# An antibody Fv against a resolvase helix-turn-helix protein

An arginine stood on a helix of the target, next to a tyrosine and just beyond a short loop, offering a binder positive charge beside an aromatic surface and accessible backbone. The target was a resolvase HTH domain-containing protein from Alphaproteobacteria, possibly a single domain of it. All structures and binding effects described here were computed, and only experiments could confirm them.

Target: MTQYDPAPAIALIASIQTQLDRLKALVQTSQATPDPKDARNKLPDGKLTPRGVEVCYRLFDAGKTRYAVSEAMGISYGAATYRYGAWEKEGGPDREKQPLA

Starting Fv: VH: DVQLQESGPSLVKPSQTLSLTCSVTGDSITGDEWSWIRKFPGNRLEYMGYVANRGITYYNPSLKSRISITRDTSKNQYYLDLNSVTTEDTATYYCANTRKFYWGQGTLVTVSA VL: DIVLTQSPATLSVTPGNSVSLSCRASQSIDSNLHWYQQKSHESPRLLIKAASTLASGIPSRFSGSGSGTDFTLSINSVETEDFGMYFCQQSNSMPLTFGGGTKLEIK

Predicted complex (target, then binder):
Amino acid sequence: MTQYDPAPAIALIASIQTQLDRLKALVQTSQATPDPKDARNKLPDGKLTPRGVEVCYRLFDAGKTRYAVSEAMGISYGAATYRYGAWEKEGGPDREKQPLA
Amino acid sequence: DVQLQESGPSLVKPSQTLSLTCSVTGDSITGDEWSWIRKFPGNRLEYMGYVANRGITYYNPSLKSRISITRDTSKNQYYLDLNSVTTEDTATYYCANTRKFYWGQGTLVTVSA
Amino acid sequence: DIVLTQSPATLSVTPGNSVSLSCRASQSIDSNLHWYQQKSHESPRLLIKAASTLASGIPSRFSGSGSGTDFTLSINSVETEDFGMYFCQQSNSMPLTFGGGTKLEIK
């Protein structure tokens, strides 16, 4: 019969919680908003590709203003406003996110 | 070229509604976001909210239950109503367009018994 | 809410010298930061938009730099008309927020 001392186990639990917090932060960083200036986001005429639309929506998911999104994506304020309305209509941050391909 | 001008009472009693008008000339309020911002004694600035196209509004959560921002496009004016004011609402109130960086001159509103 | 912390609170300078004012955001705001000057009894005047773009009609002795969380407004060779309050403001997320200000005063 093994003598059980809970102190080492409690210390290990705390260490694991710390490492989980660190891992969570790393995952959130790697899920950071994709580059809004990526050439794949826009067609030659400046219209957003399906990839660019999803990038735009992810900026709104992060709480960016329409003004900040227009600046980041290089689109007009009117285009950002249209995209904001579509993003809300699709469920906003709770929408089904599309892959970036 | 574009001018924003605040108007309304300079003195409001506690528990009453503070009501201000922003008159805009040189631009139409039918588009864009048209905001209210206030500056407290001691130079602290607070963004209050906006009204935009189709009357869509945003309100700072700190003021949500007390604030209403409306507009009248036929007069090219938009309005602030702040309910149930206290002396802590004493501030200089600005109308502004923060996308185009237009600011009114500001109007001091004192809340006092 | 995104907190903008300005430092120093007060900066005393002799005209002709150069100064830098700091604004730090509690989280990344990319380049969505703007600098204003406000003199007594006047409305805010835009100096720098989008971290580094000089606003129309603003003297070239004003410049802005930074991105992410750390931003600097620089005034090269301060002139007597430059004294007053300076605010940073972020447009990254609602609600829009302002720094507490830096008072620039004559030494």

H: and L: mark the binder's heavy and light chains, numbered sequentially rather than by an antibody scheme. Residues without a prefix belong to the target. Each candidate was made from, and compared with, the best design so far, called the parent.

## 1. L:p.Asn92Tyr

The mutation L:p.Asn92Tyr, in CDR-L3, was predicted to destabilize the complex severely. The asparagine had hydrogen-bonded to Lys64 and rested against it, while its backbone paired with that of Thr65. The candidate could not be placed reliably on the target, so the cause remained uncertain. The parent was kept.

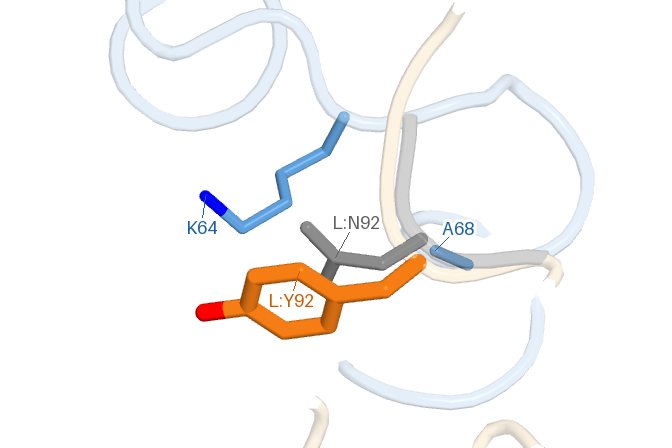
L:p.Asn92Tyr near Lys64 and Ala68, with the old side chain gray, the new one orange and target residues blue. In every panel, a dashed line is a polar contact in that particular model; only those that persist from model to model count as bonds in the text.

## 2. H:p.Glu33Gln

With H:p.Glu33Gln, in CDR-H1, the candidate ranked far lower and was discarded. The glutamate had lain against Arg66 and Tyr77, forming a salt bridge with the first and a hydrogen bond with the second. No dependable pose emerged for glutamine, but removing the charge that answered Arg66 was a plausible cause.

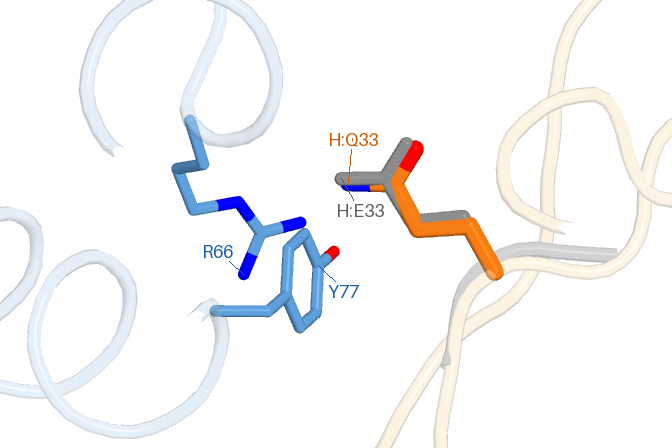
H:p.Glu33Gln near Arg66 and Tyr77, with the candidate overlaid on the parent's pose.

## 3. H:p.Arg99Ser

Predicted affinity was essentially unchanged by H:p.Arg99Ser, in CDR-H3, and the parent stayed. Arginine had lain against Tyr67 and Tyr77, whereas serine reached only Tyr77. The long, charged side chain apparently offered little net benefit here.

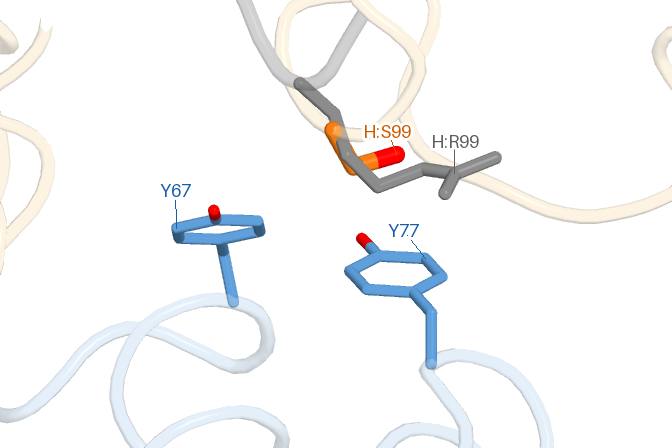
H:p.Arg99Ser beside Tyr67 and Tyr77.

## 4. H:p.Arg99Tyr/L:p.Ser91Met

The pair H:p.Arg99Tyr/L:p.Ser91Met came out ahead in the prediction and became the parent. The new tyrosine met Tyr67 and Tyr77, as arginine had. In CDR-L3, methionine preserved the backbone hydrogen bond to Thr65 and added packing against Tyr67. An aromatic ring and a flexible nonpolar chain probably suited these target rings, although neither mutation was tested alone.

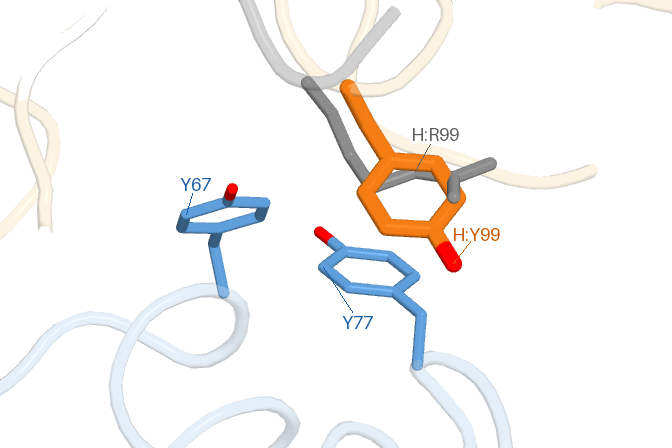
H:p.Arg99Tyr with Tyr67 and Tyr77.

## 5. L:p.Ala50Met

The candidate carrying L:p.Ala50Met, in CDR-L2, was predicted to bind worse and was dropped. Alanine had only grazed Tyr67, and methionine packed against it. The added contact did not explain the loss, though a larger side chain may have been awkward to accommodate.

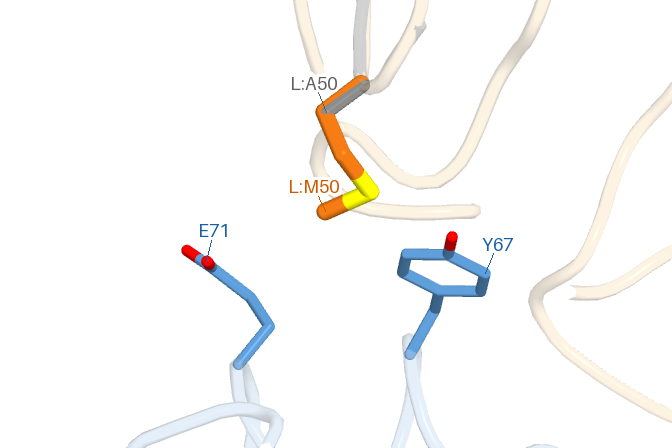
L:p.Ala50Met near Tyr67 and Glu71, with the parent overlaid on the candidate's pose.

## 6. L:p.Asn92Tyr

On the current parent, L:p.Asn92Tyr was predicted to stabilize the complex, and it was retained. Tyrosine gave up the hydrogen bond to Lys64 but lay across both Lys64 and Ala68, keeping the backbone pairing with Thr65.

Elsewhere, H:Glu33 left Arg66 for Tyr84, H:Asp32 took over the salt bridge, and L:His34 lost contact with Tyr67. Since the same mutation had fared badly in candidate 1, the intervening changes at H:99 and L:91 presumably allowed an arrangement that accommodated the ring.

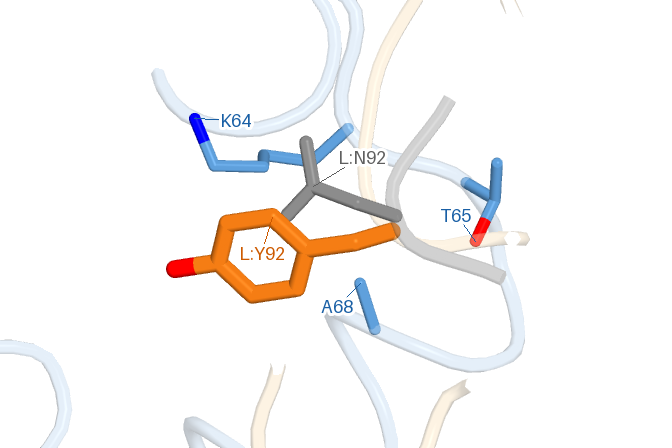
L:p.Asn92Tyr with Lys64, Thr65 and Ala68.

## 7. H:p.Glu33Gln

When repeated, H:p.Glu33Gln ranked higher and was carried forward. Like glutamate, glutamine hydrogen-bonded to Tyr84 and packed against it, while L:Met94 lost its packing with Gly63. Now that H:Asp32 paired with Arg66, the charge removed in candidate 2 was probably dispensable. A neutral amide may also have cost less to withdraw from water.

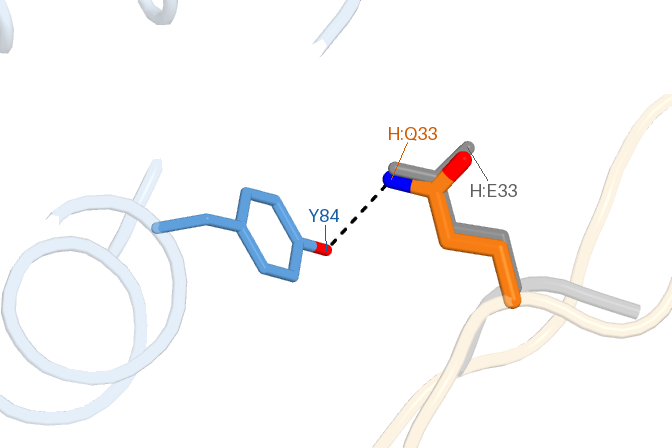
H:p.Glu33Gln beside Tyr84.

## 8. H:p.Ala52Ser

In CDR-H2, H:p.Ala52Ser left the ranking about level and was not adopted. Alanine had scarcely reached Tyr84 and Glu88, whereas serine hydrogen-bonded to Glu88. Hydrogen bonds also appeared from H:Gln33 to Arg66 and from H:Tyr50 to Tyr84, and H:Tyr99 regained contact with Tyr77. The new polar bonds may merely have replaced bonds to water.

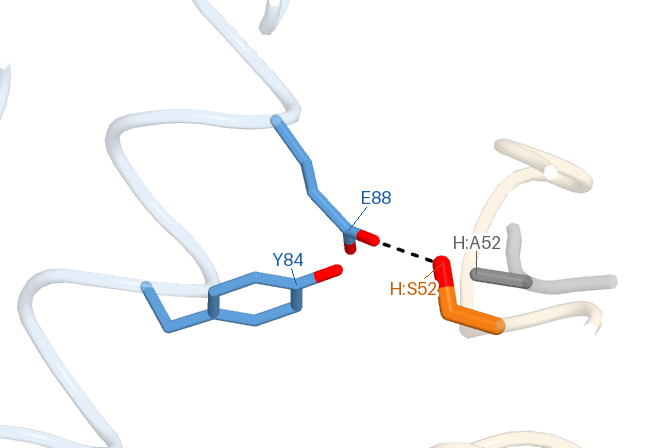
H:p.Ala52Ser near Tyr84 and Glu88.

## 9. H:p.Tyr99Trp

Predicted affinity was much lower with H:p.Tyr99Trp, so tyrosine stayed. In the parent it packed against Thr65, Arg66 and Tyr67 and hydrogen-bonded to the backbone of Arg66. Tryptophan kept its own backbone bond to Tyr67 but lost the bond to Arg66, and both it and L:Met91 ceased to pack against Thr65. The larger ring probably fitted poorly, and a new bond from H:Tyr50 to Tyr84 did not compensate.

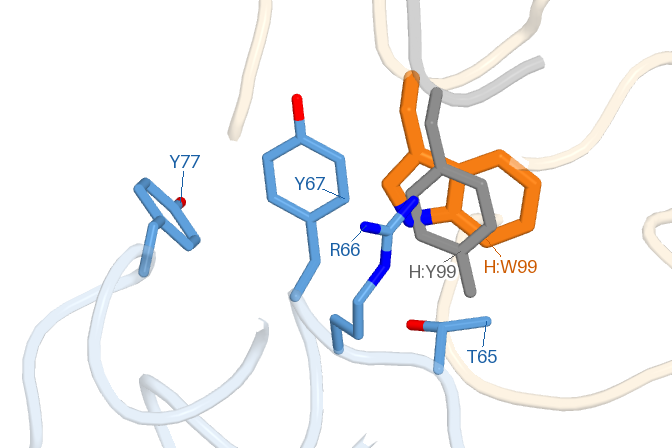
H:p.Tyr99Trp among Thr65, Arg66, Tyr67 and Tyr77.

## 10. H:p.Asp32Met

The CDR-H1 mutation H:p.Asp32Met came out behind in the prediction and was set aside. Aspartate had formed the salt bridge with Arg66, which the uncharged methionine only brushed. Although L:Met94 regained packing with Gly63, the result suggested that the arginine still favored an acidic partner.

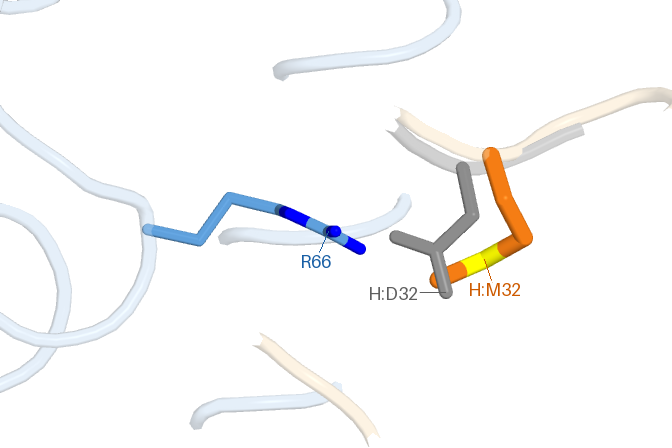
H:p.Asp32Met beside Arg66.

## 11. H:p.Arg54Gly/L:p.Tyr92Gly

Together, H:p.Arg54Gly/L:p.Tyr92Gly were predicted to destabilize the complex greatly, and neither was kept. In CDR-H2, arginine had rested on Glu88 and Lys89, while glycine made no lasting contact. At L:92, backbone pairing with Thr65 survived, but packing against Lys64 and Ala68 vanished.

Nearby, L:Ser31 lost a hydrogen bond to Glu71, and L:Ser93 exchanged packing for a hydrogen bond with Lys64. Lost surface and looser loops were likely causes, but the penalty could not be divided between the mutations.

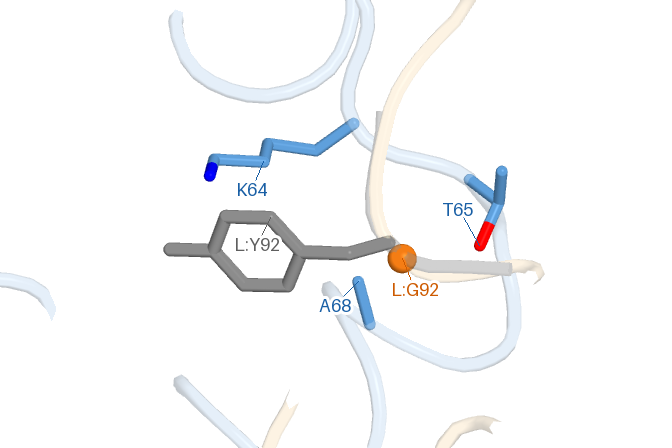
L:p.Tyr92Gly with Lys64, Thr65 and Ala68.

## 12. H:p.Asn53Thr/L:p.Met94Ile

The candidate with H:p.Asn53Thr/L:p.Met94Ile ranked alongside the parent and did not replace it. In CDR-H2, threonine hydrogen-bonded to Glu88, which asparagine had hardly reached. In CDR-L3, isoleucine maintained the backbone pairing with Gly63 and added packing there. Either both effects were small or they cancelled.

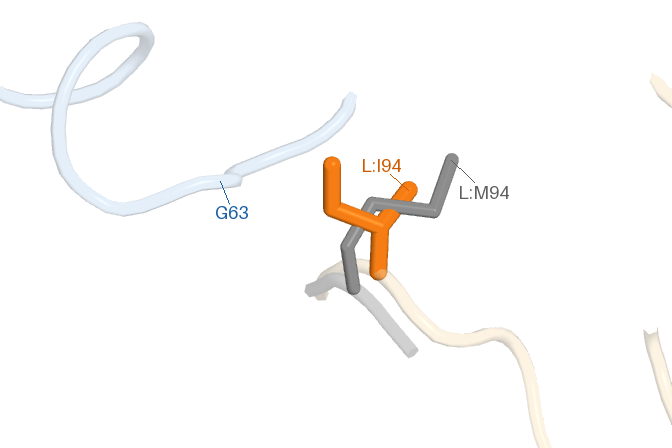
L:p.Met94Ile beside Gly63.

## 13. L:p.Tyr92His

The mutation L:p.Tyr92His made little difference to predicted binding, and tyrosine remained. Histidine kept the Ala68 contact and added backbone hydrogen bonding to Thr65, but no longer packed against Lys64. Hydrogen bonds from L:Ser31 to Glu71 and from H:Tyr99 to Tyr67 disappeared, while L:Asn32 settled against Tyr67 and L:Met94 against Gly63. With the smaller ring, these exchanges appeared to balance.

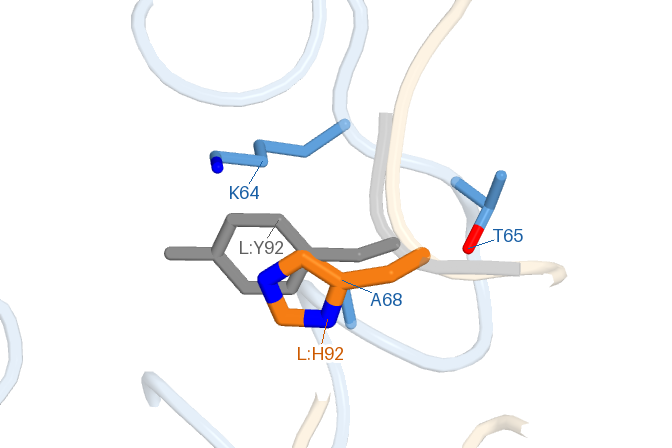
L:p.Tyr92His near Lys64, Thr65 and Ala68.

## 14. L:p.Met91Phe

With L:p.Met91Phe, the Fv was predicted to bind far worse, so methionine was retained. Both side chains packed against Thr65 and Tyr67, and the backbone bond to Thr65 persisted. H:Tyr99 lost its backbone bond to Tyr67, while L:Met94 gained packing with Gly63. These modest changes hardly explained so large a drop, though the rigid ring may have strained a space that methionine could bend to fill.

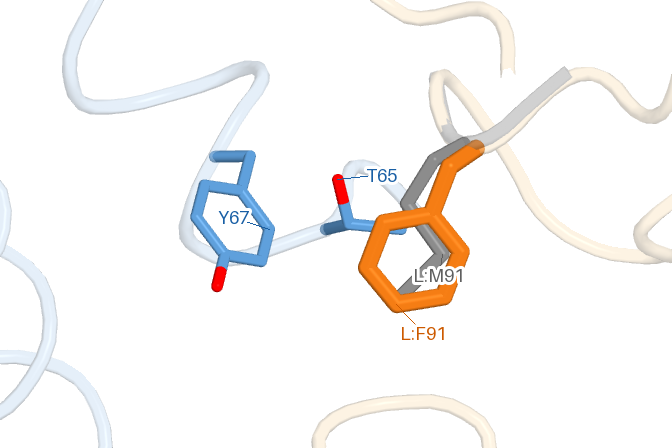
L:p.Met91Phe with Thr65 and Tyr67.

## 15. H:p.Ala52Ser/H:p.Ile56Arg

The CDR-H2 pair H:p.Ala52Ser/H:p.Ile56Arg came out about even in the prediction, leaving the parent in place. Serine again bonded to Glu88, accompanied by the same gains elsewhere as in candidate 8. Arginine lay against Glu88, as isoleucine had, without forming a salt bridge. Mere proximity of opposite charges seemed to add nothing.

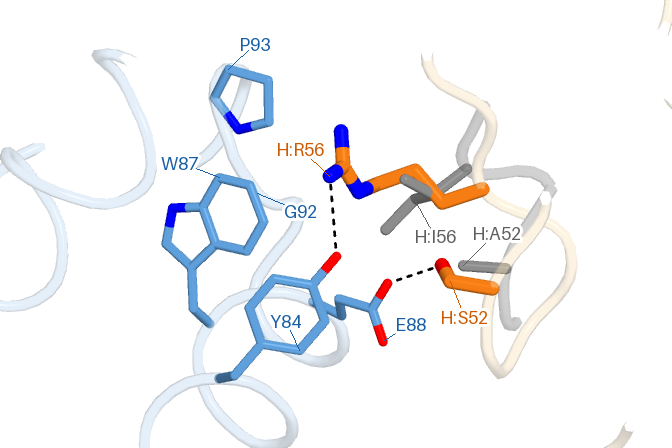
H:p.Ala52Ser/H:p.Ile56Arg with Tyr84, Trp87, Glu88, Gly92 and Pro93.

## 16. H:p.Asn53His

The candidate bearing H:p.Asn53His ranked lower and was not kept. Histidine, like asparagine, only skimmed Glu88. H:Tyr50 gained a bond to Tyr84, but H:Gln33 lost its packing there, and H:Tyr99 lost both its Thr65 contact and its bond to the Arg66 backbone. The ring may have acted indirectly, by shifting the heavy chain's fit.

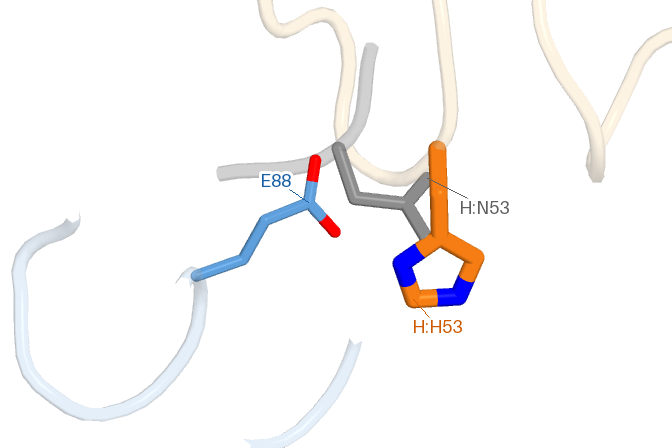
H:p.Asn53His beside Glu88.

## The resulting design and what the target favored

Candidate 7 was the best design overall and ranked far higher than the start, with a confidently predicted interface. It carried H:p.Glu33Gln/H:p.Arg99Tyr/L:p.Ser91Met/L:p.Asn92Tyr.

Final Fv: VH: DVQLQESGPSLVKPSQTLSLTCSVTGDSITGDQWSWIRKFPGNRLEYMGYVANRGITYYNPSLKSRISITRDTSKNQYYLDLNSVTTEDTATYYCANTYKFYWGQGTLVTVSA VL: DIVLTQSPATLSVTPGNSVSLSCRASQSIDSNLHWYQQKSHESPRLLIKAASTLASGIPSRFSGSGSGTDFTLSINSVETEDFGMYFCQQMYSMPLTFGGGTKLEIK

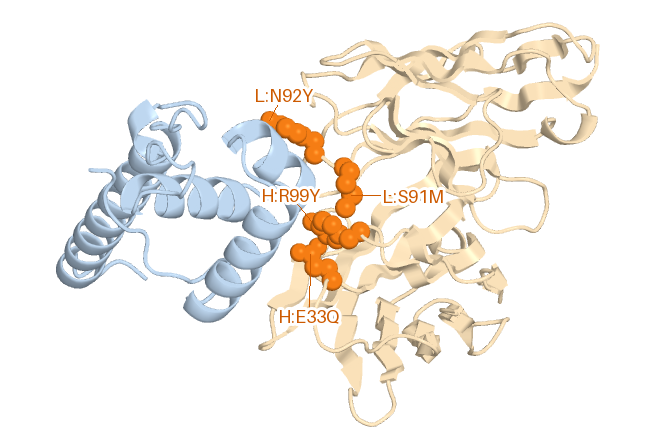
The final complex, with the target pale blue, the binder pale orange and side chains that differ from the start as orange spheres.

The predictions favored a close fit along the target's stretch from Gly63 to Ala68. CDR-L3 paired its backbone with Gly63 and Thr65, with flexible methionine at L:91 and a ring, tyrosine or histidine, at L:92. The heavy chain supplied tyrosine at H:99 against Thr65, Arg66 and Tyr67, and an acid at H:32 for Arg66. Once that salt bridge was in place, neutral glutamine was preferred at H:33, against Tyr84. Around this core, CDR-L1 met Glu71, and H:Arg54 and H:Ile56 rested on Glu88.

The predictions disfavored bulkier replacements at H:99, L:91, L:50 and H:53, removal of the acid facing Arg66, and glycine at H:54 and L:92 together. Extra hydrogen bonds to Glu88 brought no evident gain. The choices at H:33 and L:92 were favored only after other positions had changed, so each had to be judged on the parent that carried it.